What makes a minibinder better against archaeal Rpo4: a round-by-round walkthrough

The target is Rpo4, a subunit of the DNA-directed RNA polymerase of an unclassified Candidatus Bathyarchaeota; in archaea, Rpo4 pairs with Rpo7 to form the polymerase's stalk. The chain used here may be only one domain of it.

Target sequence: MQGDPLPYKVINSHPISNPEAKKILSSIGEENLDQFQKRTLDYTTKFSKVDAETAEKLIKELTTKFELTEVEAIEIVNCMPKTVEELRTFFAGGRRIIEMEKLNAIIDLLNAHSS

The binder is a 63-residue minibinder made of three helices.

Starting binder sequence: PSEEERERQFVINNVRFLMEVLGGDAESILQLLEDMYRVEEDPEMKRIYRKAIEIAKEMYGLN

Backbone model:
């Protein structure tokens, strides 16, 4: 049984952002979490920049309108970069070339939802 | 069971918890583990996260 693949429900898996993880773990209740799980809640609480609803909207727009990968969208939303220079780092460590106009448009989108 | 085996099972259980409870895909869960590892200051928890990263890669065929 060790090393066994999980009986994992593939059809519902999706990229998870820090805000969504925070929301789910909070709903379980800290008293019902083990030490590992409490640490995860603490991390996602500290490093969420937007709420789960905002994160969902941004990820959807980044993946559809801007055609980013889900991983790229998640990483961007977890960080909420403020400059094009910061934003470039999320595209294969800077190896994937994105037009400056597109990068500026993404920054404008993020700023519109930033608090 | 040895302490090493108990720890491995604890880590396996929690990698599964992250996948199943959060509903996240393997790549995003791995990224979460990497991020937690990077900022973790407690040596014991940092070691646990490193093991979790290794086990997640093994369980889901990531590299």
């Amino acid at each position: 049984m060790q090393g066994d693949p999980l009986p994992y429900k593939v059809i519902n898996s999706h990229p998870i952002s820090n805000p969504e993880a925070k929301k789910i773990l909070s709903s379980i209740g800290e008293e019902n979490l083990d030490q590992f799980q409490k640490r995860t809640l603490d991390y996602t609480t500290k490093f969420s920049k937007v709420d789960a609803e905002t994160a969902e909207k941004l990820i959807k727009e980044l993946t559809t309108k801007f055609e980013l990968t889900e991983v790229e969208a998640i990483e961007i939303v977890n960080c909420m970069p403020k400059t094009v220079e910061e934003l470039r780092t999320f595209f294969a460590g800077g190896r994937r070339i994105i037009e400056m106009e597109k990068l500026n448009a993404i920054i404008d989108l993020l700023n519109a939802h930033s608090s | 069971p040895s302490e090493e085996e108990r720890e491995r099972q604890f880590v396996i259980n929690n990698v599964r918890f992250l996948m199943e409870v959060l509903g996240g895909d393997a790549e995003s869960i791995l990224q979460l583990l990497e991020d937690m590892y990077r900022v973790e200051e407690d040596p014991e928890m940092k070691r646990i996260y490193r093991k979790a990263i290794e086990i997640a890669k093994e369980m889901y065929g990531l590299n």

The site has two parts. One is a loop running through the target's Ser13, His14 and Pro15 into a greasy patch of Ile16, Ala21, Ile24, Leu25 and Ile28. The other is centered on the target's Phe36, with Asp34, Gln37, Arg39, Thr40 and Tyr43 around it. In the starting design, binder helix 1 lays Phe10 and Phe17 across the site, the loop after it meets His14, and helices 2 and 3 cover Phe36 and Tyr43.

Structures and binding outcomes alike are computed: each verdict comes from a predicted score of the interface, and nobody has measured any of it. Each round is compared with the working design, meaning the best one so far.

1. This round combines Glu20Gln (helix 1), Leu22Ile (the following loop) and Glu40Ala (the loop after helix 2). With these three mutations, predicted binding comes out far weaker than for the working design, which stays as it was. Ile22 keeps Leu22's contacts with the target's Ile16, Ala21, Ile24 and Leu25, and position 20 only grazes the target either way. Glu40, however, has a salt bridge with the target's Arg39, and Ala40 has nothing to replace it. Losing that charge pair probably hurts, though the round can't separate the three.

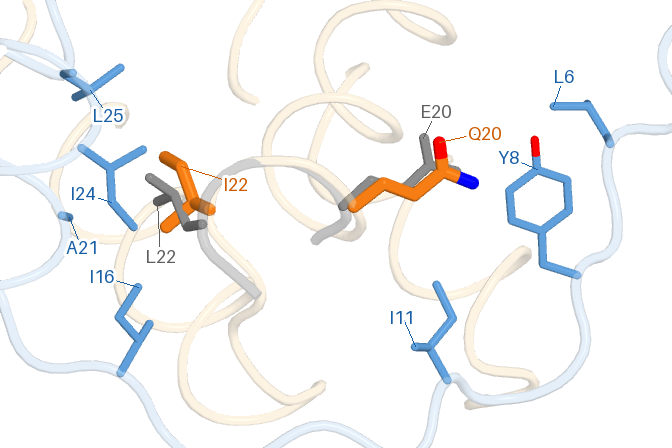
Leu22Ile and Glu20Gln, with the old side chains in gray, the new ones in orange and target residues including Ile16, Ile24 and Leu25 in blue. The close-ups each come from a single predicted structure, whose polar contacts are dashed; the text follows the consensus of the predictions, so the two can differ.

2. Next come Gln9Leu and Glu20Arg on helix 1, plus Ser28Asp on helix 2. Together they likely make a much looser binder than the working design, going by the prediction, so they are dropped. Before the change, Ser28 packs against the target's Pro15 and Ile16, and its side chain hydrogen-bonds to the backbone of Ile16. Gln9 has no steady contact and Glu20 only a light one. The modelled complex for the variant is too uncertain to read new contacts from, so the cause stays open.

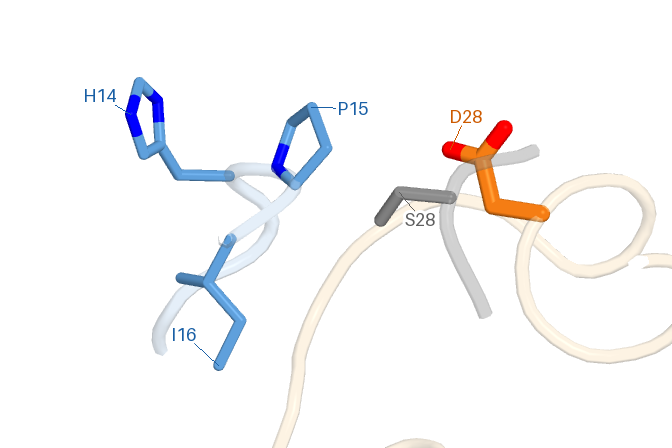
Ser28Asp beside the target's His14, Pro15 and Ile16.

3. Four mutations go in at once: Gly24Ser and Asp25Leu in the first loop, Ser28Asn and Asp35Leu on helix 2. Introducing them is predicted to lower binding to the target, and the working design is unchanged. Leu25 packs on Pro15 but gives up the backbone hydrogen bond that Asp25 shares with His14. Asn28 touches Pro15 and Ile16 only lightly, without Ser28's hydrogen bond. Leu35 moves from Tyr43 to Phe47, and the neighboring Leu32 loses Tyr43 too. Weaker polar anchoring around the target's loop may be part of it, but no single mutation can be blamed.

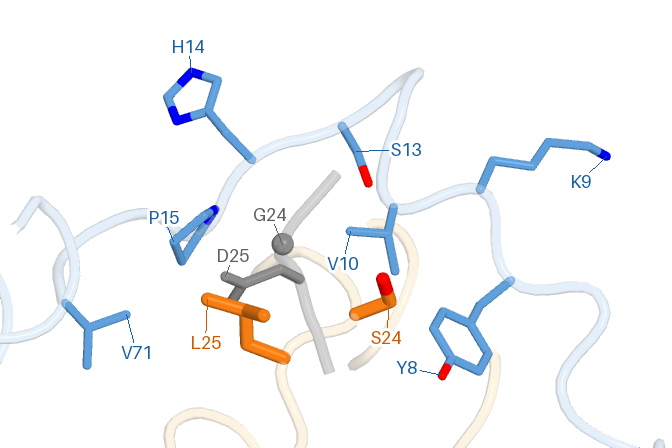
Asp25Leu and Gly24Ser near the target's Ser13, His14 and Pro15.

4. Leu32Ile, on helix 2, is tried alone. For this target the mutation is predicted to be strongly unfavorable, and Leu32 stays. Leu32 packs on the target's Tyr43; with Ile32 the model no longer settles on a trustworthy pose. The two side chains are equally greasy and equal in size, differing in where they branch, so shape is the likely issue here rather than polarity.

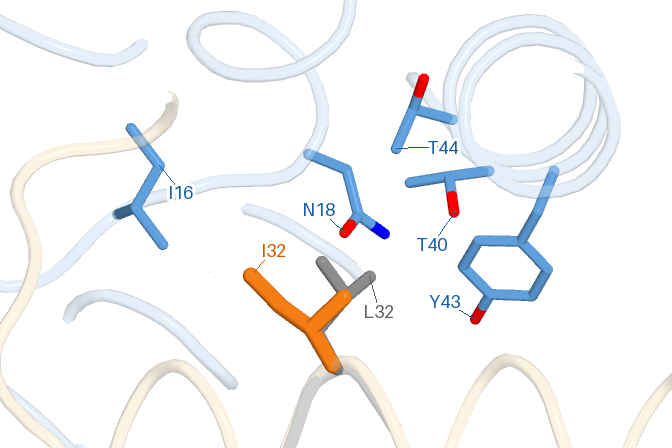
Leu32Ile, laid onto the earlier design's pose, near the target's Tyr43 and Thr40.

5. Asp35Asn, also on helix 2, is another single mutation. With it, predicted binding comes out stronger than for the working design, so Asn35 is carried forward. Asp35 packs on the target's Tyr43, while Asn35 hydrogen-bonds to the target's Glu75. A plausible reason is charge: Asp and Glu are both negative and would repel, whereas neutral Asn can sit beside Glu75 and bond to it.

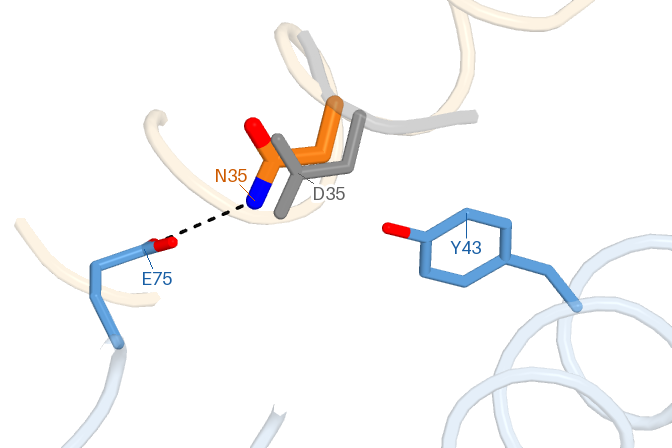
Asp35Asn with the target's Tyr43 and Glu75.

6. This round takes Val21Lys (helix 1), Glu34Arg (helix 2) and Ile48Leu (helix 3). Relative to the working design, they likely make the binder neither tighter nor looser, so the prediction gives no reason to adopt them. Lys21 packs on the target's Ile28, which Val21 only grazes. Position 34 has no steady contact before or after. Leu48 touches Phe36 more lightly than Ile48 does, and Leu18 loses Phe36, while the binder's Tyr49 gains contacts with Arg39 and Thr40. Gains and losses may simply offset each other.

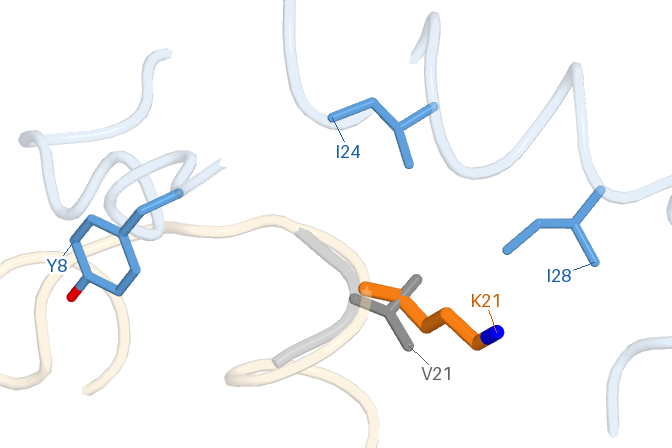
Val21Lys beside the target's Ile24 and Ile28.

7. Gly23Asn (first loop), Leu33Glu (helix 2) and Ile48Val (helix 3) go in together. Introducing them is expected to lower binding to the target by a large margin, and the working design stands. Asn23 keeps the backbone hydrogen bonds to His14 and adds one from its side chain to the backbone of Asn12. Val48 still packs on Phe36. Leu33 also packs there, but Glu33 barely reaches it. A charged group is a poor match for an aromatic ring in a greasy setting, which makes Leu33Glu the likeliest problem, though not a proven one.

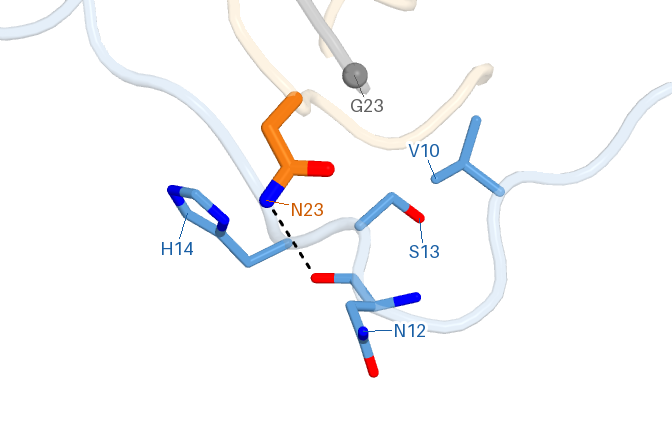
Gly23Asn near the target's Asn12, Ser13 and His14.

8. Val21Lys and Ile48Leu return, now with Tyr49Phe on helix 3 and Asn63Gln at the C-terminal end. Against this target the set is predicted to be favorable, and all four mutations join the working design. Tyr49 packs on the target's Phe36; Phe49 packs on both Phe36 and Arg39. Lys21 and Leu48 make only light contacts, and position 63 makes none. Phe49's greasier ring may suit this patch better, but the gain belongs to the set.

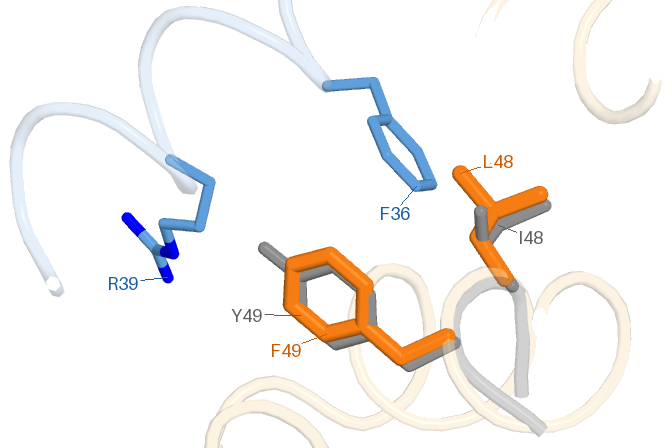
Tyr49Phe and Ile48Leu around the target's Phe36 and Arg39.

9. Arg16Asn, on helix 1, is tested alone. With it, predicted binding comes out about equal to the working design, and Arg16 is kept for now. Neither side chain has a steady contact with the target, which fits the flat result. The one shift is elsewhere, where the binder's Asp25 now packs on Pro15.

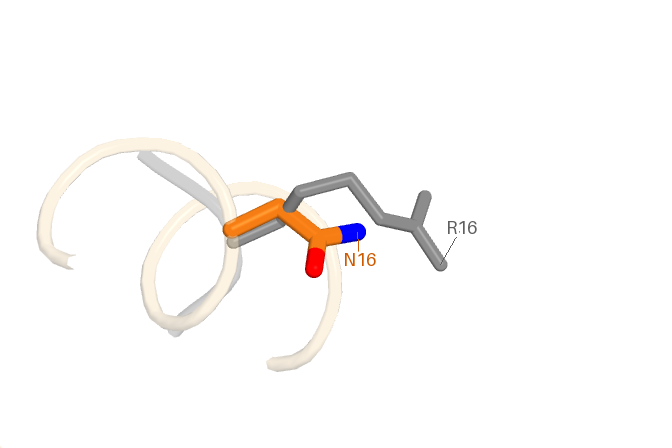
Arg16Asn on the binder's helix 1, with no target residue close enough to be drawn.

10. Asn14Tyr and Phe17Glu on helix 1 are combined with Asp25Pro in the first loop. The prediction is a much looser binder than the working design, which is retained. Phe17 packs on the target's Leu25, Ile28 and Gln37; Glu17 loses all of that and puts its negative charge near Asp34. Tyr14 trades hydrogen bonds to Asp34 and Gln37 for one to Thr40. Pro25 loses the backbone hydrogen bond with His14. Swapping a greasy ring for a repelled charge is probably costly, but the other two changes may contribute.

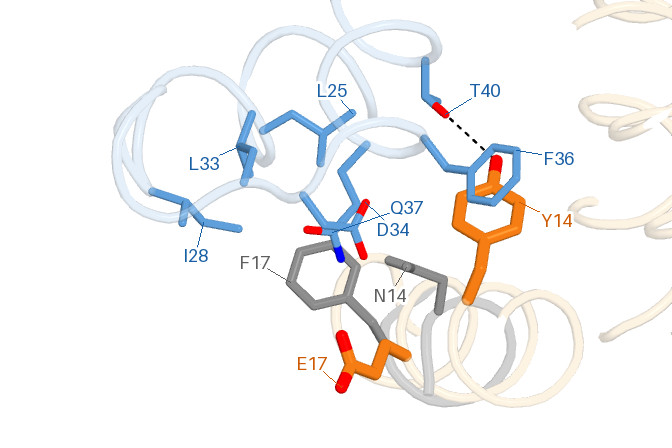
Asn14Tyr and Phe17Glu near the target's Leu25, Asp34, Phe36 and Thr40.

11. Arg16Asn comes back with Ala26Lys on helix 2 and Ala56Phe on helix 3. Introducing the three is predicted to raise binding to the target, and they become part of the working design. None of the new side chains has a steady contact with the target; Ala26 had only grazed Tyr8. In the nearby loop, Gly23 regains a backbone hydrogen bond with His14 while Asp25 gives one up and packs on Pro15. These contacts don't really explain the gain. Arg16Asn alone was neutral, so the benefit seems to need at least one of the other two.

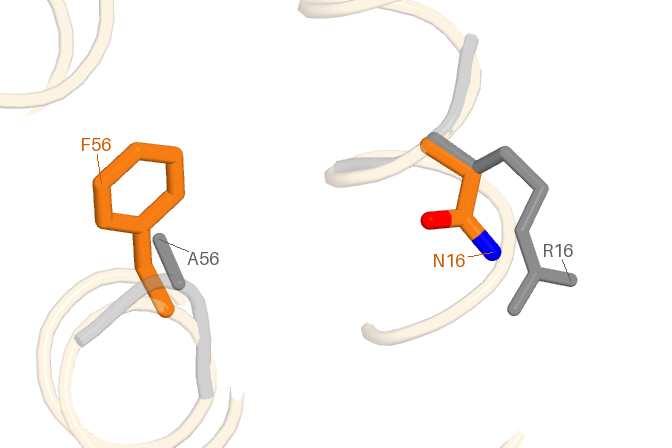
Arg16Asn and Ala56Phe, with no target residue close enough to be drawn.

12. Lys21Glu (helix 1), Leu48Ile and Phe49His (both helix 3) are introduced together. For this target the combination is predicted to be highly unfavorable, and none is kept. In the working design, Phe49 packs on the target's Phe36 and Arg39, while Lys21 and Leu48 touch it lightly. The variant has no reliable modelled pose, so its contacts can't be compared. Replacing greasy Phe49 with the more polar His is one possible cause among three.

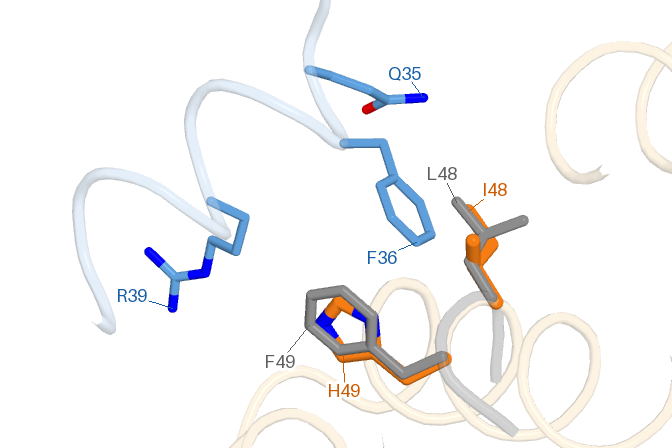
Phe49His and Leu48Ile, laid onto the earlier design's pose, near the target's Gln35, Phe36 and Arg39.

13. Lys21Trp, on helix 1, is a single mutation. With it, predicted binding comes out weaker than for the working design, so Lys21 remains. Trp21 actually packs on the target's Ile28, where Lys21 only grazes Ile24, and Leu22 picks up Leu25. Meanwhile Asp25 loses Pro15 and sits close to the like-charged Glu70, though it regains a backbone hydrogen bond with His14. The contacts don't clearly account for the loss; more contact at position 21 is evidently not enough.

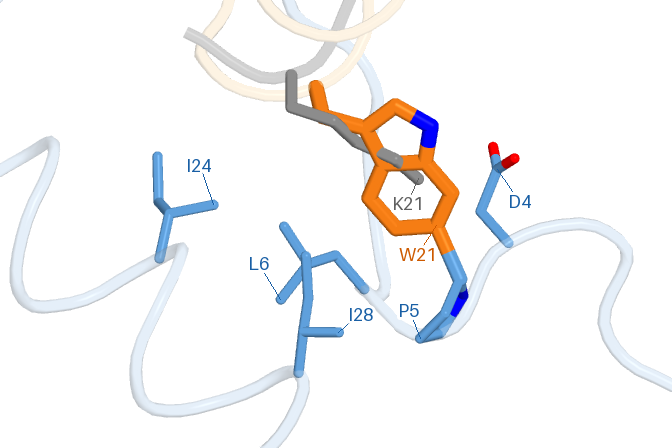
Lys21Trp near the target's Ile24 and Ile28.

14. Asp25Glu (first loop), Ser28Asp (helix 2) and Phe49Tyr (helix 3) form the next set. They likely make the binder far looser than the working design, by the same kind of prediction, and are not adopted. Glu25 loses His14 and Pro15, and Asp28 loses Ser28's hydrogen bond to the backbone of Ile16. Both now hold negative charge close to the target's Glu70, and that repulsion is a reasonable suspect. Tyr49 keeps Phe36 and Arg39 and adds hydrogen bonds to Thr40, which don't rescue the set.

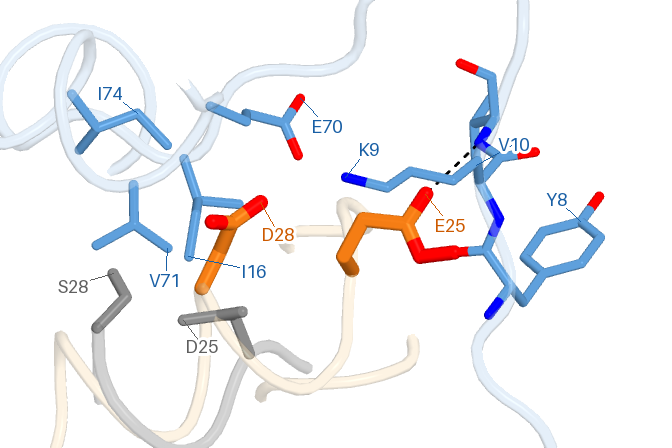
Ser28Asp and Asp25Glu near the target's Ile16, Glu70 and Ile74.

15. Asn14Tyr, on helix 1, now stands alone. Introducing it is predicted to lower binding to the target, so Asn14 stays. Asn14 hydrogen-bonds to both Asp34 and Gln37 and packs on Phe36. Tyr14 still packs on Phe36, adds Gln37, and hydrogen-bonds to Thr40 instead. The small polar side chain probably satisfies this polar corner better than a bulky ring that gives up both original hydrogen bonds.

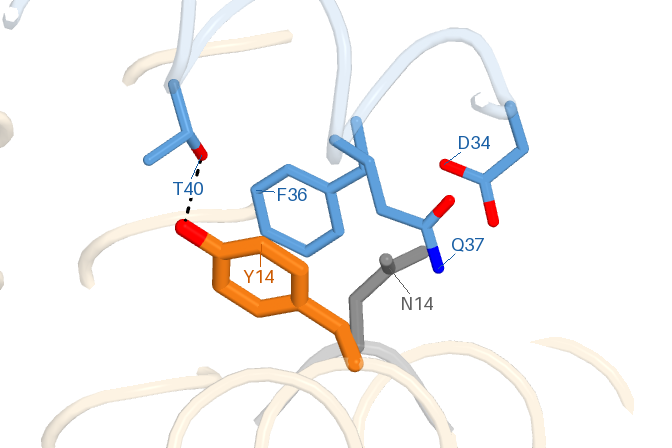
Asn14Tyr with the target's Asp34, Phe36, Gln37 and Thr40.

16. Phe10Tyr, on helix 1, adds just a hydroxyl group. For this target it is predicted to be unfavorable, and the working design keeps Phe10. Phe10 packs on Asp34, Gln35 and Phe36. Tyr10 gains hydrogen bonds to Asp34 and to the backbone of Phe36, but loses its packing on Gln35, and the binder's Leu33 loses Phe36. The new polar group may cost more in this greasy contact than its hydrogen bonds return.

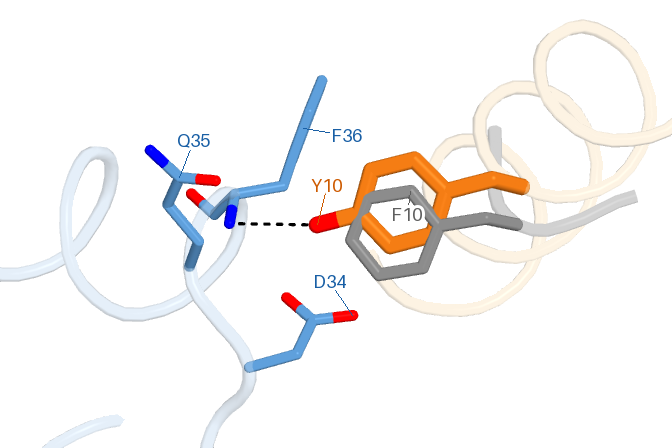
Phe10Tyr with the target's Asp34, Gln35 and Phe36.

The best design overall is the one from round 11, predicted to bind far more tightly than the starting design. It carries Asp35Asn, Val21Lys, Ile48Leu, Tyr49Phe, Asn63Gln, Arg16Asn, Ala26Lys and Ala56Phe.

Final binder sequence: PSEEERERQFVINNVNFLMEKLGGDKESILQLLENMYRVEEDPEMKRLFRKAIEIFKEMYGLQ

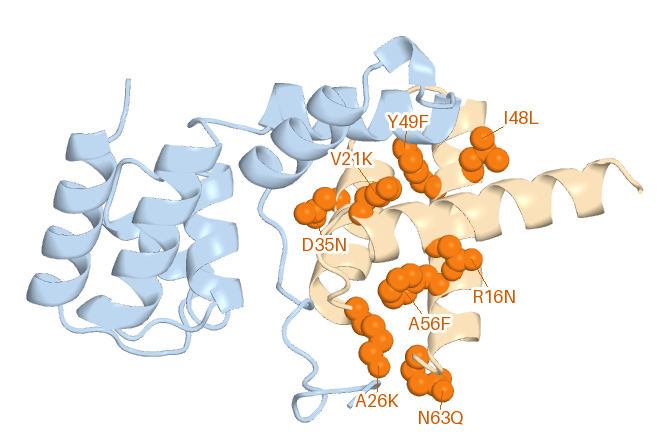
The whole final complex, with the target in pale blue, the binder in pale orange and the side chains that differ from the start as orange spheres.

So what does this target want from a binder? Around the target's Phe36, the predictions favor greasy side chains: Phe10, Leu33 and Phe49, with Met45 and Ala52 alongside. Phe10 is the best supported, since adding a hydroxyl there lowers predicted binding by itself. The support for Leu33 and Phe49 comes from mixed sets. Phe17 fills the patch of Leu25 and Ile28, and a negative charge there looks risky. Leu32 against Tyr43 appears demanding about shape, as even Ile fails in the prediction.

Polar positions need the right polar group. Asn14, bonded to Asp34 and Gln37, is favored over Tyr. Asn35 is favored over Asp, although in the final model it rests on Tyr43 instead of bonding to Glu75, so relief from negative charge may matter more than that bond. Ser28 holds the backbone of Ile16, and Glu40 pairs with Arg39; the sets that replace them all do worse, but always with other changes present.

Avoid adding negative charge near the target's Glu70, and be wary of disturbing the loop at Gly23 and Asp25 that meets His14. Don't chase contacts for their own sake: Trp21 and Tyr10 both gain some and are still predicted to bind less well. Finally, changes away from the interface can accompany a predicted gain, as in round 11, even when the contacts can't say why.